The target is a Uma2 family endonuclease from Acidobacteriaceae, possibly a single domain of it.

Target sequence: MFPEDRIQVSDTRYRVADICVVKRSTPLETIIRTPPLLCIEILSPEDRMSRTQEKVDDYIQMGVQAVWVIDPRRRRAYVADRSVTLQPAEDVLTLEGTEIRVPVAEIFSELDEMDALG

Starting nanobody, numbered sequentially along the chain: QVQLVESGGGLVQAGGSLRLSCAASRRVFRILFQAWFRQAPGKEREFVAKIESSDGKTTYGDSVKGRFTISRDNAEYLVYLQMDSLKPEDTAVYYCAALIGLPLSDYYLLFTYWGQGTQVTVSS

The two are predicted to dock like this:
């Protein structure tokens, strides 16, 4: 269970985020059990927002500081944290208390590149 | 898109052996570790084994220690699970996974690629 336990949101459920952000100093031995600073979900064409909100709520309940949701189909991004529910993001995604800054346009450029290569 | 593909599953008699392989559809950089998990019908997914990329350290689930061996071919980005002394309790779908860590200043971006799974059935 331990490699998979990073995102055990309840006794009977697991959530595996597409991308997690952790401090580089976090020991690899504990990295899976430590709530990430940030979880990022990249929606597929089959995803529904109601189920995405359920995932977001689970991450936040685990202690994740923030969740970013990336919708490549609509080319939009959304943010949630412990204080606010999922809402549209600004042009640049940031994480409070860190130096993390990601322009939303760059996310979609990277995803486009990955799709063209695959 | 990176896909992990498991192979080597099948039907085997108790006491027998199987070797599972996991290959990536394209080159994958900055793997922190690779792992095998399994899931039997009606049960939660169970950790089987992992191998760390930095020093090759291996870790095993208690139920498979001494019987299973994880190994990796770094040149080909292949991971193997040698399963010896198989028991009916080892029957499950086996999944490989790779944890990727991209450094970003004082942080890692962690993400996991998962395979589709390969069935292993051990008859008594």
């Amino acid at each position: 269970m331990f490699p998979e336990d990073r995102i055990q949101v309840s006794d009977t459920r697991y959530r595996v985020a597409d991308i997690c952000v952790v401090k580089r100093s976090t020991p690899l031995e504990t990295i899976i059990r430590t709530p990430p600073l940030l979880c990022i979900e990249i929606l597929s064409p089959e995803d529904r927002m109601s189920r995405t909100q359920e995932k977001v709520d689970d991450y936040i309940q685990m202690g994740v500081q923030a969740v970013w949701v990336i919708d490549p189909r609509r080319r939009r991004a959304y943010v949630a944290d412990r204080s606010v529910t999922l809402q549209p993001a600004e042009d640049v995604l940031t994480l409070e208390g860190t130096e993390i800054r990601v322009p939303v346009a760059e996310i979609f450029s990277e995803l486009d590149e990955m799709d063209a290569l695959g | 898109q990176v896909q992990l593909v498991e192979s080597g599953g099948g039907l085997v008699q108790a006491g027998g052996s199987l070797r599972l392989s996991c290959a990536a559809s394209r080159r994958v950089f900055r793997i922190l570790f690779q792992a095998w998990f399994r899931q039997a019908p009606g049960k939660e997914r169970e950790f089987v084994a992992k191998i760390e990329s930095s020093d090759g350290k291996t870790t095993y689930g208690d139920s498979v220690k001494g019987r299973f061996t994880i190994s990796r071919d770094n040149a080909e980005y292949l991971v193997y699970l040698q399963m010896d002394s198989l028991k009916p309790e080892d029957t499950a779908v086996y999944y490989c996974a790779a944890l990727i860590g991209l450094p970003l200043s004082d942080y890692y971006l962690l993400f996991t690629y998962w395979g589709q799974g390969t069935q292993v059935t051990v008859s008594s």

Every structure and binding effect described here came from computation, and none from measurement.

In round 1, L99V+Y107D was predicted to diminish binding. The nanobody's Tyr107, in CDR3, had rested against target Val21, Val22, Leu37, Thr98 and Ile100, while its Leu99 only grazed target Arg6. The variant had no reliable pose. A short, charged aspartate probably suited that largely hydrophobic patch poorly, though the paired mutations could not be separated. The starting design remained the baseline.

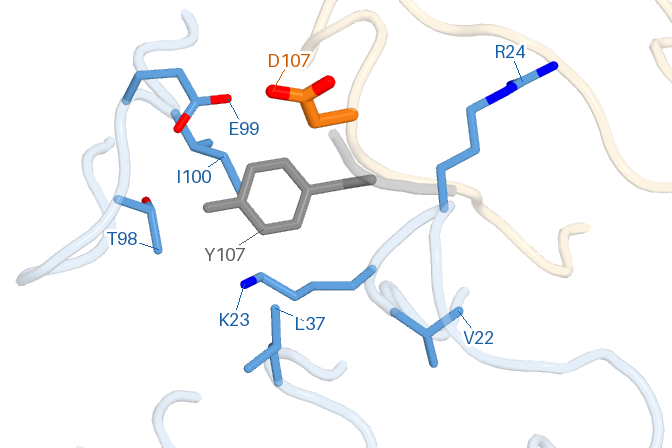
Y107D near target Val22, Leu37, Thr98 and Ile100, with the old side chain in gray, the new one in orange and target residues in blue. Here and below, any dashes link polar atoms that lie close in one sampled model; the discussion ignores those that don't recur across predictions.

Round 2 tried D106H+L110A, and the modelled interface deteriorated. Both CDR3 positions had made backbone hydrogen bonds, Asp106 with target Arg24 and Leu110 with target Cys20. The leucine had also lain against Cys20, Val22 and Ile31, which alanine might have been too short to cover. No dependable pose emerged to test that idea, and both mutations were dropped.

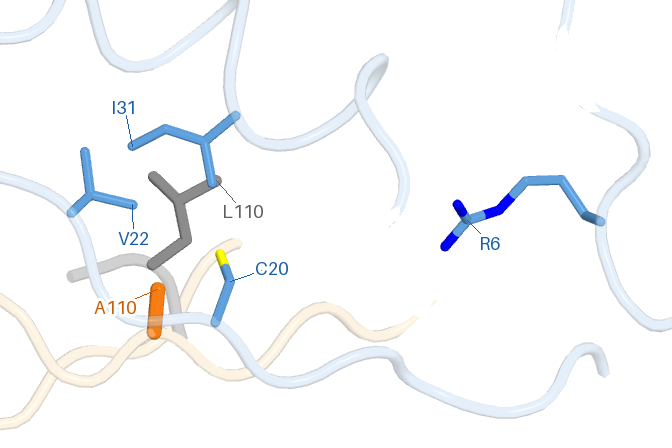
L110A beside target Arg6, Cys20, Val22 and Ile31.

R30N+Y108W, in round 3, brought a predicted gain. Position 30, in CDR1, had no lasting target contact before or after. Trp108 did what the tyrosine had done, bonding backbone to backbone with target Val22 and leaning on Val22 and Arg24. The new contacts lay elsewhere, between binder Leu32 and target Leu28 and between binder Leu109 and target Ile19. The larger ring may have settled the loop differently, but neither mutation was tested alone. Both entered the baseline.

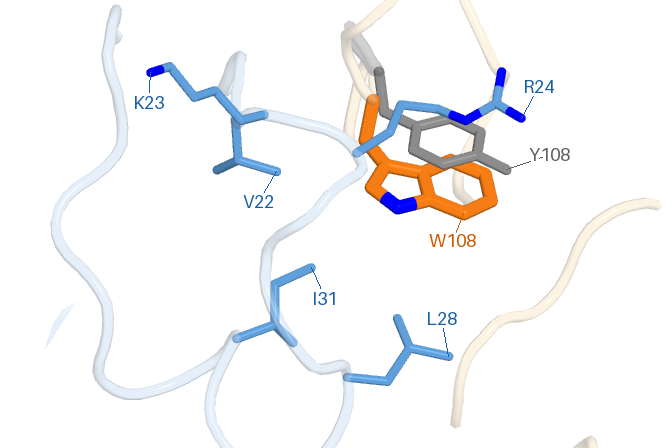
Y108W with target Val22, Lys23, Arg24, Leu28 and Ile31.

Round 4 introduced Y107H+L110W and gave a large predicted loss, so the baseline stood. Tyr107 had covered its hydrophobic patch along with target Lys23, and Leu110 had sat against target Cys20, Val22 and Ile31. The variant could not be placed reliably. Histidine offered a smaller, more polar ring, and tryptophan may have been too bulky so close to the paired backbones.

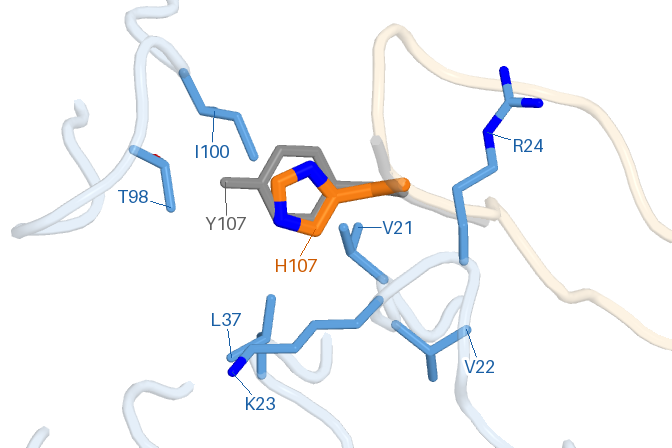
Y107H among target Val21, Val22, Lys23, Leu37 and Ile100.

With E52D+P103Y in round 5, the modelled interface deteriorated, and neither mutation was kept. Glu52, in CDR2, had made no persistent contact, whereas Pro103, in CDR3, had rested on target Arg24. Proline restricts the backbone, so replacing it may have disturbed the loop's shape, although the variant's pose was too uncertain to show this.

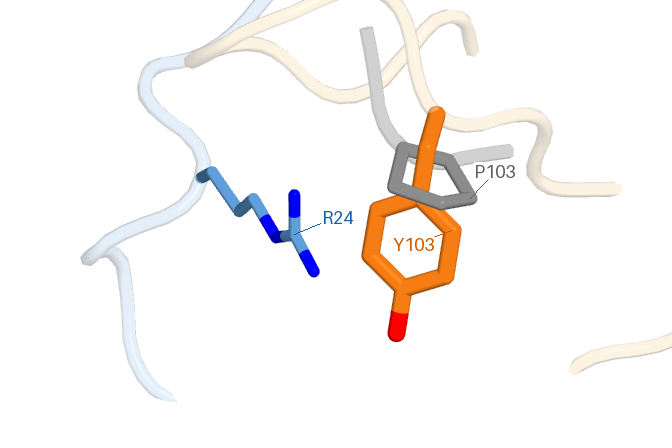
P103Y next to target Arg24.

Round 6, G101V+T112A, was predicted to boost binding. Gly101 had lacked a stable contact, and valine supplied a hydrophobic side chain that met target Leu28. Thr112 had brushed target Asp18, and alanine stayed similarly peripheral, near Phe2, Arg6 and Asp18. Binder Trp108 gained hydrogen bonds to the backbone of target Arg24 and Thr26 but stopped packing against Val22. Binder Leu32 left target Leu28, and binder Tyr107 left target Lys23. The valine contact and new bonds plausibly outweighed these losses, and the pair joined the baseline.

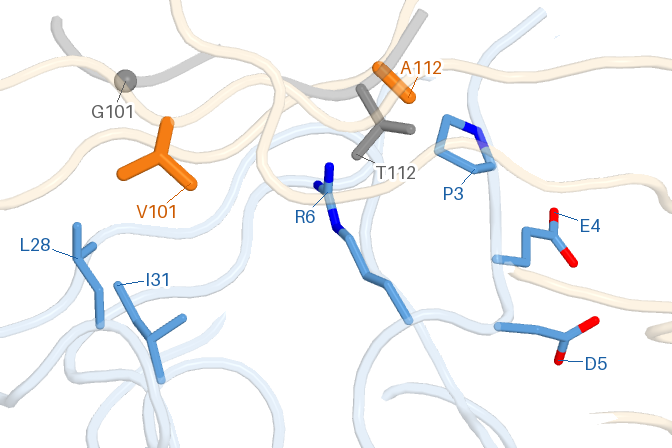
T112A and G101V, with target residues including Arg6, Leu28 and Ile31.

In round 7, L32W+L99Q+F111Q led to a large predicted loss. Trp32 lay against target Leu28, Glu29 and Thr30, a region the leucine had only skimmed. Gln99 met target Phe2 instead of Arg6, and Gln111, like the phenylalanine, made only faint contact. Binder Tyr107 and Leu110 regained target Lys23 and Cys20, respectively. However, binder Phe33 lost target Ile32, and Trp108 lost its hydrogen bonds to target Arg24 and Thr26. The added packing apparently did not make up for this, and all three mutations were discarded.

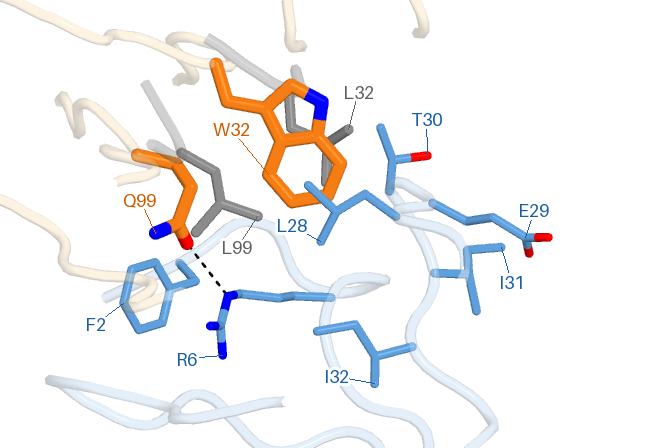
L32W and L99Q with target Phe2, Arg6, Leu28, Glu29 and Thr30.

Y107F+L109N followed in round 8 and was predicted to diminish binding sharply. Phenylalanine kept the ring that had covered target Val21, Leu37 and Ile100 but lacked the hydroxyl, while asparagine put a polar group where Leu109 had touched target Ile19. Either could have been costly, and with no trustworthy pose the cause stayed open. The baseline was unchanged.

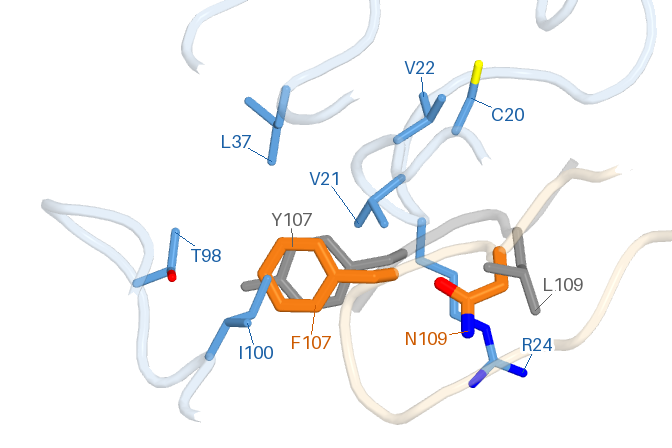
Y107F and L109N near target Cys20, Val21, Val22, Leu37 and Ile100.

Round 9 tested D106N+Y107R, and the modelled interface deteriorated greatly. Asp106 had bonded to target Arg24 through its backbone, which asparagine could in principle also do. Arginine, though, set a flexible, charged chain where Tyr107 had covered hydrophobic target residues, making it the likelier culprit. The variant found no convincing pose and was set aside.

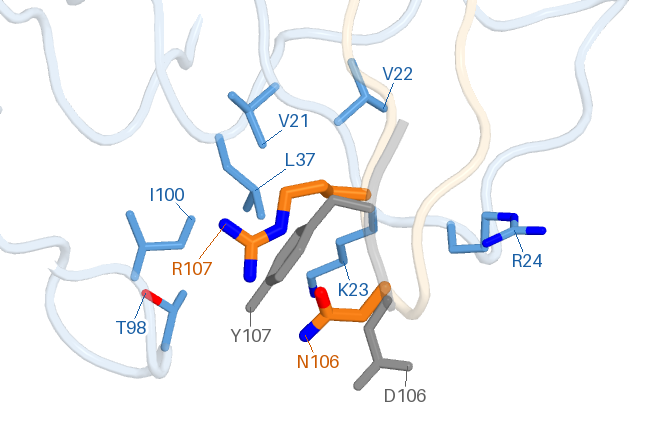
Y107R and D106N laid onto the earlier design's pose, near target Val21, Val22, Arg24, Leu37 and Ile100.

P103Y+L110M, in round 10, produced a large predicted loss and was not retained. In the baseline, Pro103 only grazed target Arg24, and Leu110 touched target Ile31 while bonding to the Cys20 backbone. The variant's pose was unresolved. Losing so light a proline contact explained little, which left loop shape or the longer, more flexible methionine as possible causes.

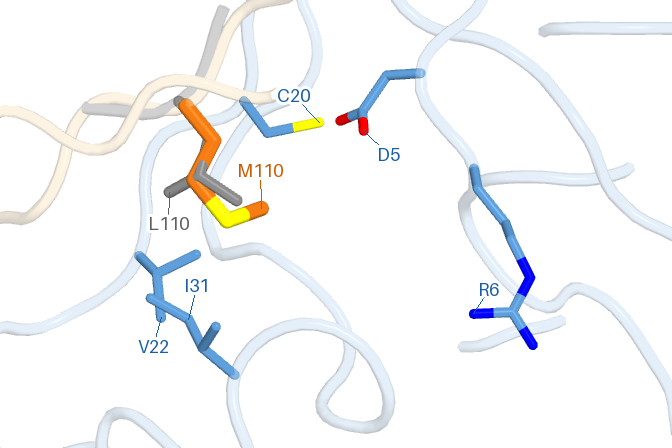
L110M with target Asp5, Arg6, Cys20, Val22 and Ile31.

In round 11, F33L+L110S improved the modelled interface. Leu33, in CDR1, kept the phenylalanine's contact with target Ile32 and added Ile7. Ser110 gave up target Ile31 but held the backbone bond to Cys20 and gained a hydrogen bond to Arg6. Binder Phe37, Lys50 and Glu52 now reached target Tyr14, Ile7 and Ile32, respectively, while binder Tyr107 lost target Val22 and Thr98, and binder Leu109 lost target Ile19. The smaller side chains seemed to let the nanobody's body settle closer. Both were carried into the baseline.

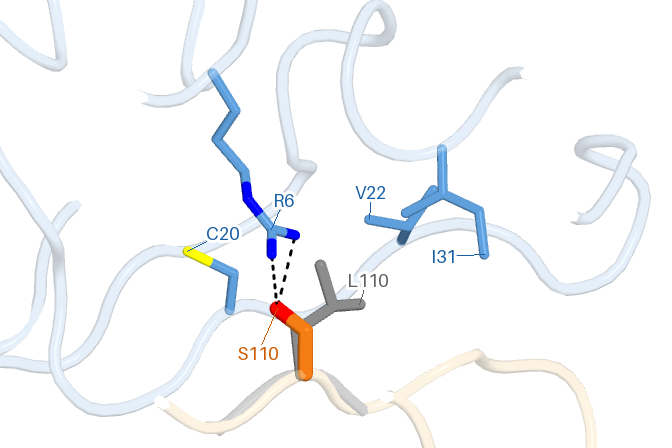
L110S alongside target Arg6, Cys20, Val22 and Ile31.

Round 12, L33F+S110A, came out as a predicted loss. Phe33 touched target Ile32 but no longer Ile7, and Ala110 kept the backbone bond to target Cys20 without serine's bond to Arg6. Binder Val101, Tyr107 and Leu109 recovered some packing, but framework Phe37 lost target Tyr14 and Val16, and framework Phe47 lost Tyr14. This suggested that the framework contacts mattered and depended on Leu33, Ser110 or both. The baseline kept those residues.

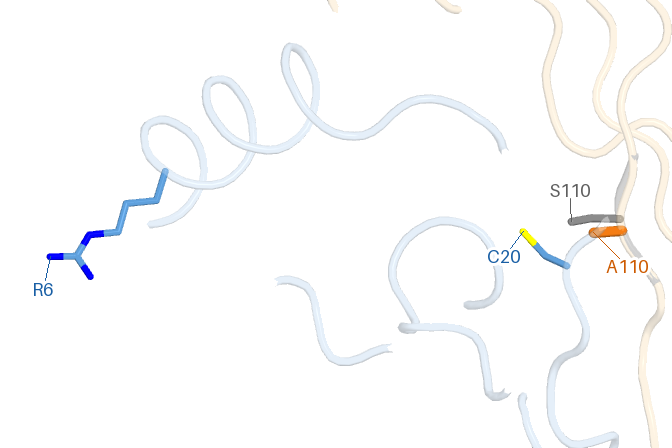
S110A beside target Arg6 and Cys20.

For L99M+Y107R in round 13, the prediction was a steep loss of binding. Leu99 had been only loosely near target Arg6, Ile7 and Val16. Tyr107 had lain against target Val21, Leu37, Glu99 and Ile100 and hydrogen-bonded to Glu99. Arginine might have paired with that glutamate, yet no reliable pose formed, hinting again that the site needed the tyrosine ring more than a charge. Neither mutation was adopted.

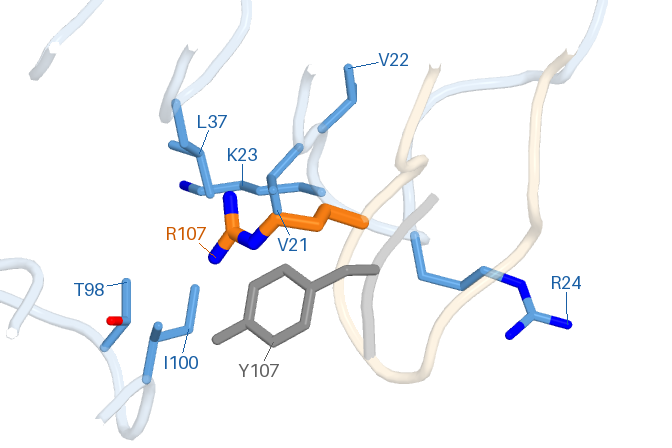
Y107R laid onto the earlier design's pose, among target Val21, Val22, Leu37, Thr98 and Ile100.

Round 14 combined L99F+L104G, and the modelled interface deteriorated severely, leaving the baseline in place. Both leucines had made only marginal contact, Leu99 around target Val16 and Leu104 at target Arg24, so lost contacts did not explain the result. Phenylalanine may have crowded the base of CDR3, or glycine loosened the loop, but the variant had no dependable pose.

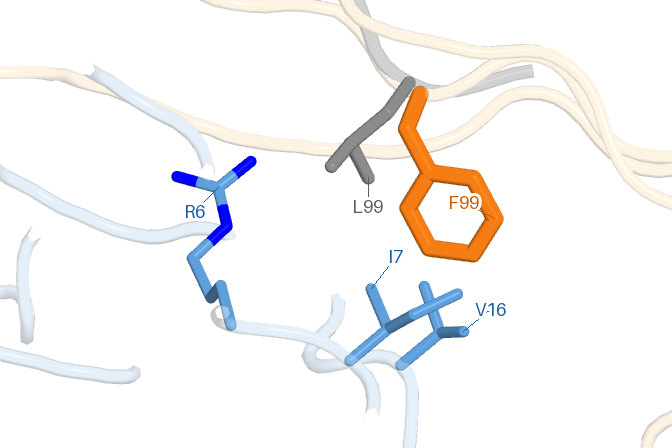
L99F laid onto the earlier design's pose, near target Arg6, Ile7 and Val16.

V101F+P103T, in round 15, was predicted to diminish binding greatly and was also dropped. Val101 had by then only brushed target Leu28 and Ile31, and Pro103 had rested on target Arg24. The variant could not be positioned with confidence. The aromatic ring may not have fitted where valine did, and threonine removed the proline's constraint on the loop.

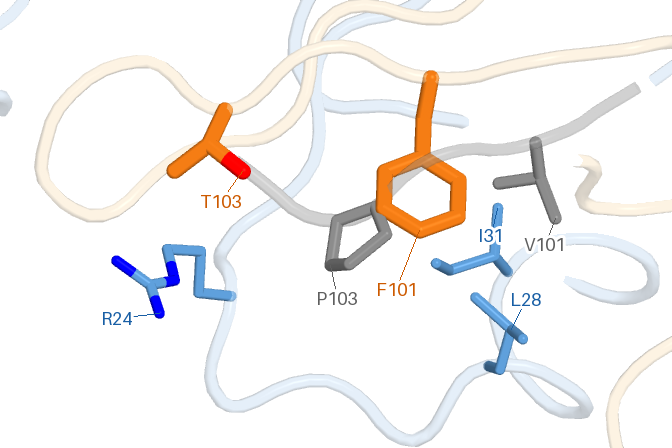
V101F and P103T with target Arg24, Leu28 and Ile31.

In round 16, S54L+L104W left predicted binding about level. Leu54, in CDR2, leaned on target Glu29, which serine had hardly reached. Trp104 traded a faint contact with target Arg24 for packing against Ile100, and binder Tyr107 regained target Val22. These positions appeared to tolerate bulk without profiting from it, and the baseline stayed as it was.

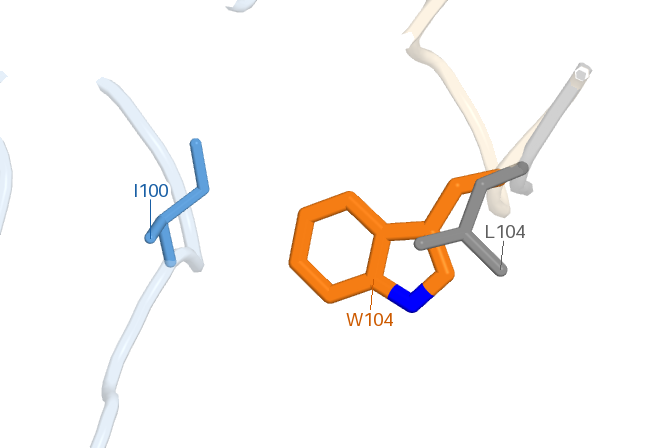
L104W next to target Ile100.

Round 17, S54E+L109M, made essentially no difference to the modelled interface. Glu54 came against target Glu29, where serine had made little contact, with no evident net penalty from the like charges. Met109 lay on target Val21 just as the leucine had, consistent with a site that accepted either hydrophobic chain. Neither mutation was carried forward.

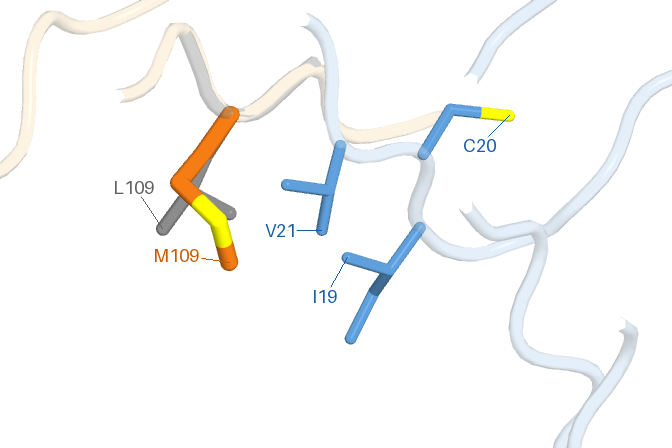
L109M near target Ile19, Cys20 and Val21.

In round 18, L99I+S110L+F111K gave a predicted gain. Ile99 settled against target Val16, which leucine had only grazed. Leu110 gave up serine's hydrogen bond but packed against target Arg6, Cys20, Val22 and Ile31, keeping the Cys20 backbone bond. Lys111 largely surrendered the phenylalanine's contact with target Ile19. Binder Val101 and Tyr107 regained target Leu28 and Val22, respectively, binder Leu109 moved from target Val21 to Ile19, and binder Pro103 left target Arg24. Fuller hydrophobic packing was a plausible reason for the gain, though no mutation was isolated. All three were kept.

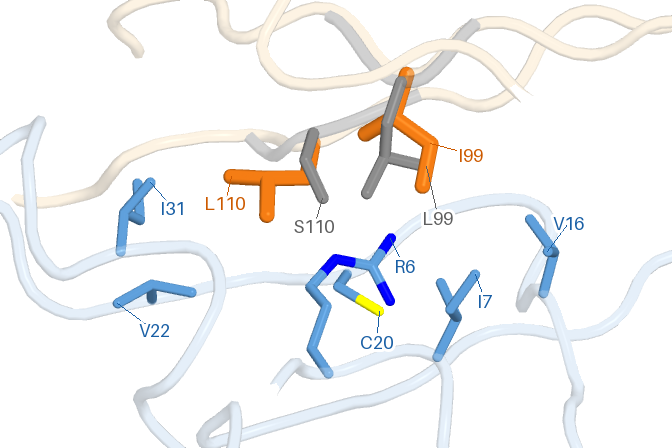
S110L and L99I with target Arg6, Ile7, Val16, Cys20, Val22 and Ile31.

This design was the best overall, with a confidently modelled interface and a large predicted gain over the start. It carried R30N+F33L+L99I+G101V+Y108W+F111K+T112A, with position 110 back at leucine.

Final sequence: QVQLVESGGGLVQAGGSLRLSCAASRRVFNILLQAWFRQAPGKEREFVAKIESSDGKTTYGDSVKGRFTISRDNAEYLVYLQMDSLKPEDTAVYYCAAIIVLPLSDYWLLKAYWGQGTQVTVSS

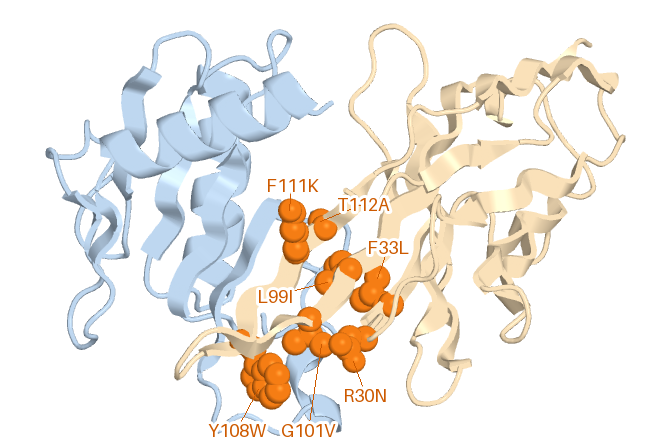
The whole final complex, with the target in pale blue, the binder in pale orange and side chains that differ from the start as orange spheres.

The predictions favored, above all, a CDR3 running along the target's strand, with backbone hydrogen bonds from binder Asp106, Trp108, Leu110 and Ala112 to target Arg24, Val22, Cys20 and Asp18, respectively. On that scaffold they favored Tyr107 over target Val21, Val22, Leu37 and Ile100, and Trp108 against target Arg24, Leu28 and Ile31, with hydrogen bonds to the Arg24 and Thr26 backbone. Position 109 suited a hydrophobic chain, either leucine or methionine. Position 110 did well with leucine for packing or, alongside Leu33, with serine for a hydrogen bond to target Arg6.

Around this core, the models favored modest aliphatic side chains: binder Leu33 on target Ile7, Ile99 on target Val16 and Val101 on target Leu28. Framework Phe37, Phe47 and Trp114 covered target Tyr14 and Val16. In CDR2, Lys50, Glu52 and Lys57 formed salt bridges with target Asp5, Arg33 and Glu4, respectively, although like charges also lay close by and those bridges were never tested individually.

The predictions disfavored every variant that replaced binder Tyr107 or Pro103, as well as those with alanine, methionine or tryptophan at 110, asparagine at 109, phenylalanine at 101, or anything tried at 99 other than leucine or isoleucine. Extra bulk at 54 and 104 brought no predicted benefit. Because mutations always came in groups, these preferences rested on combinations, and no single substitution was shown to be responsible.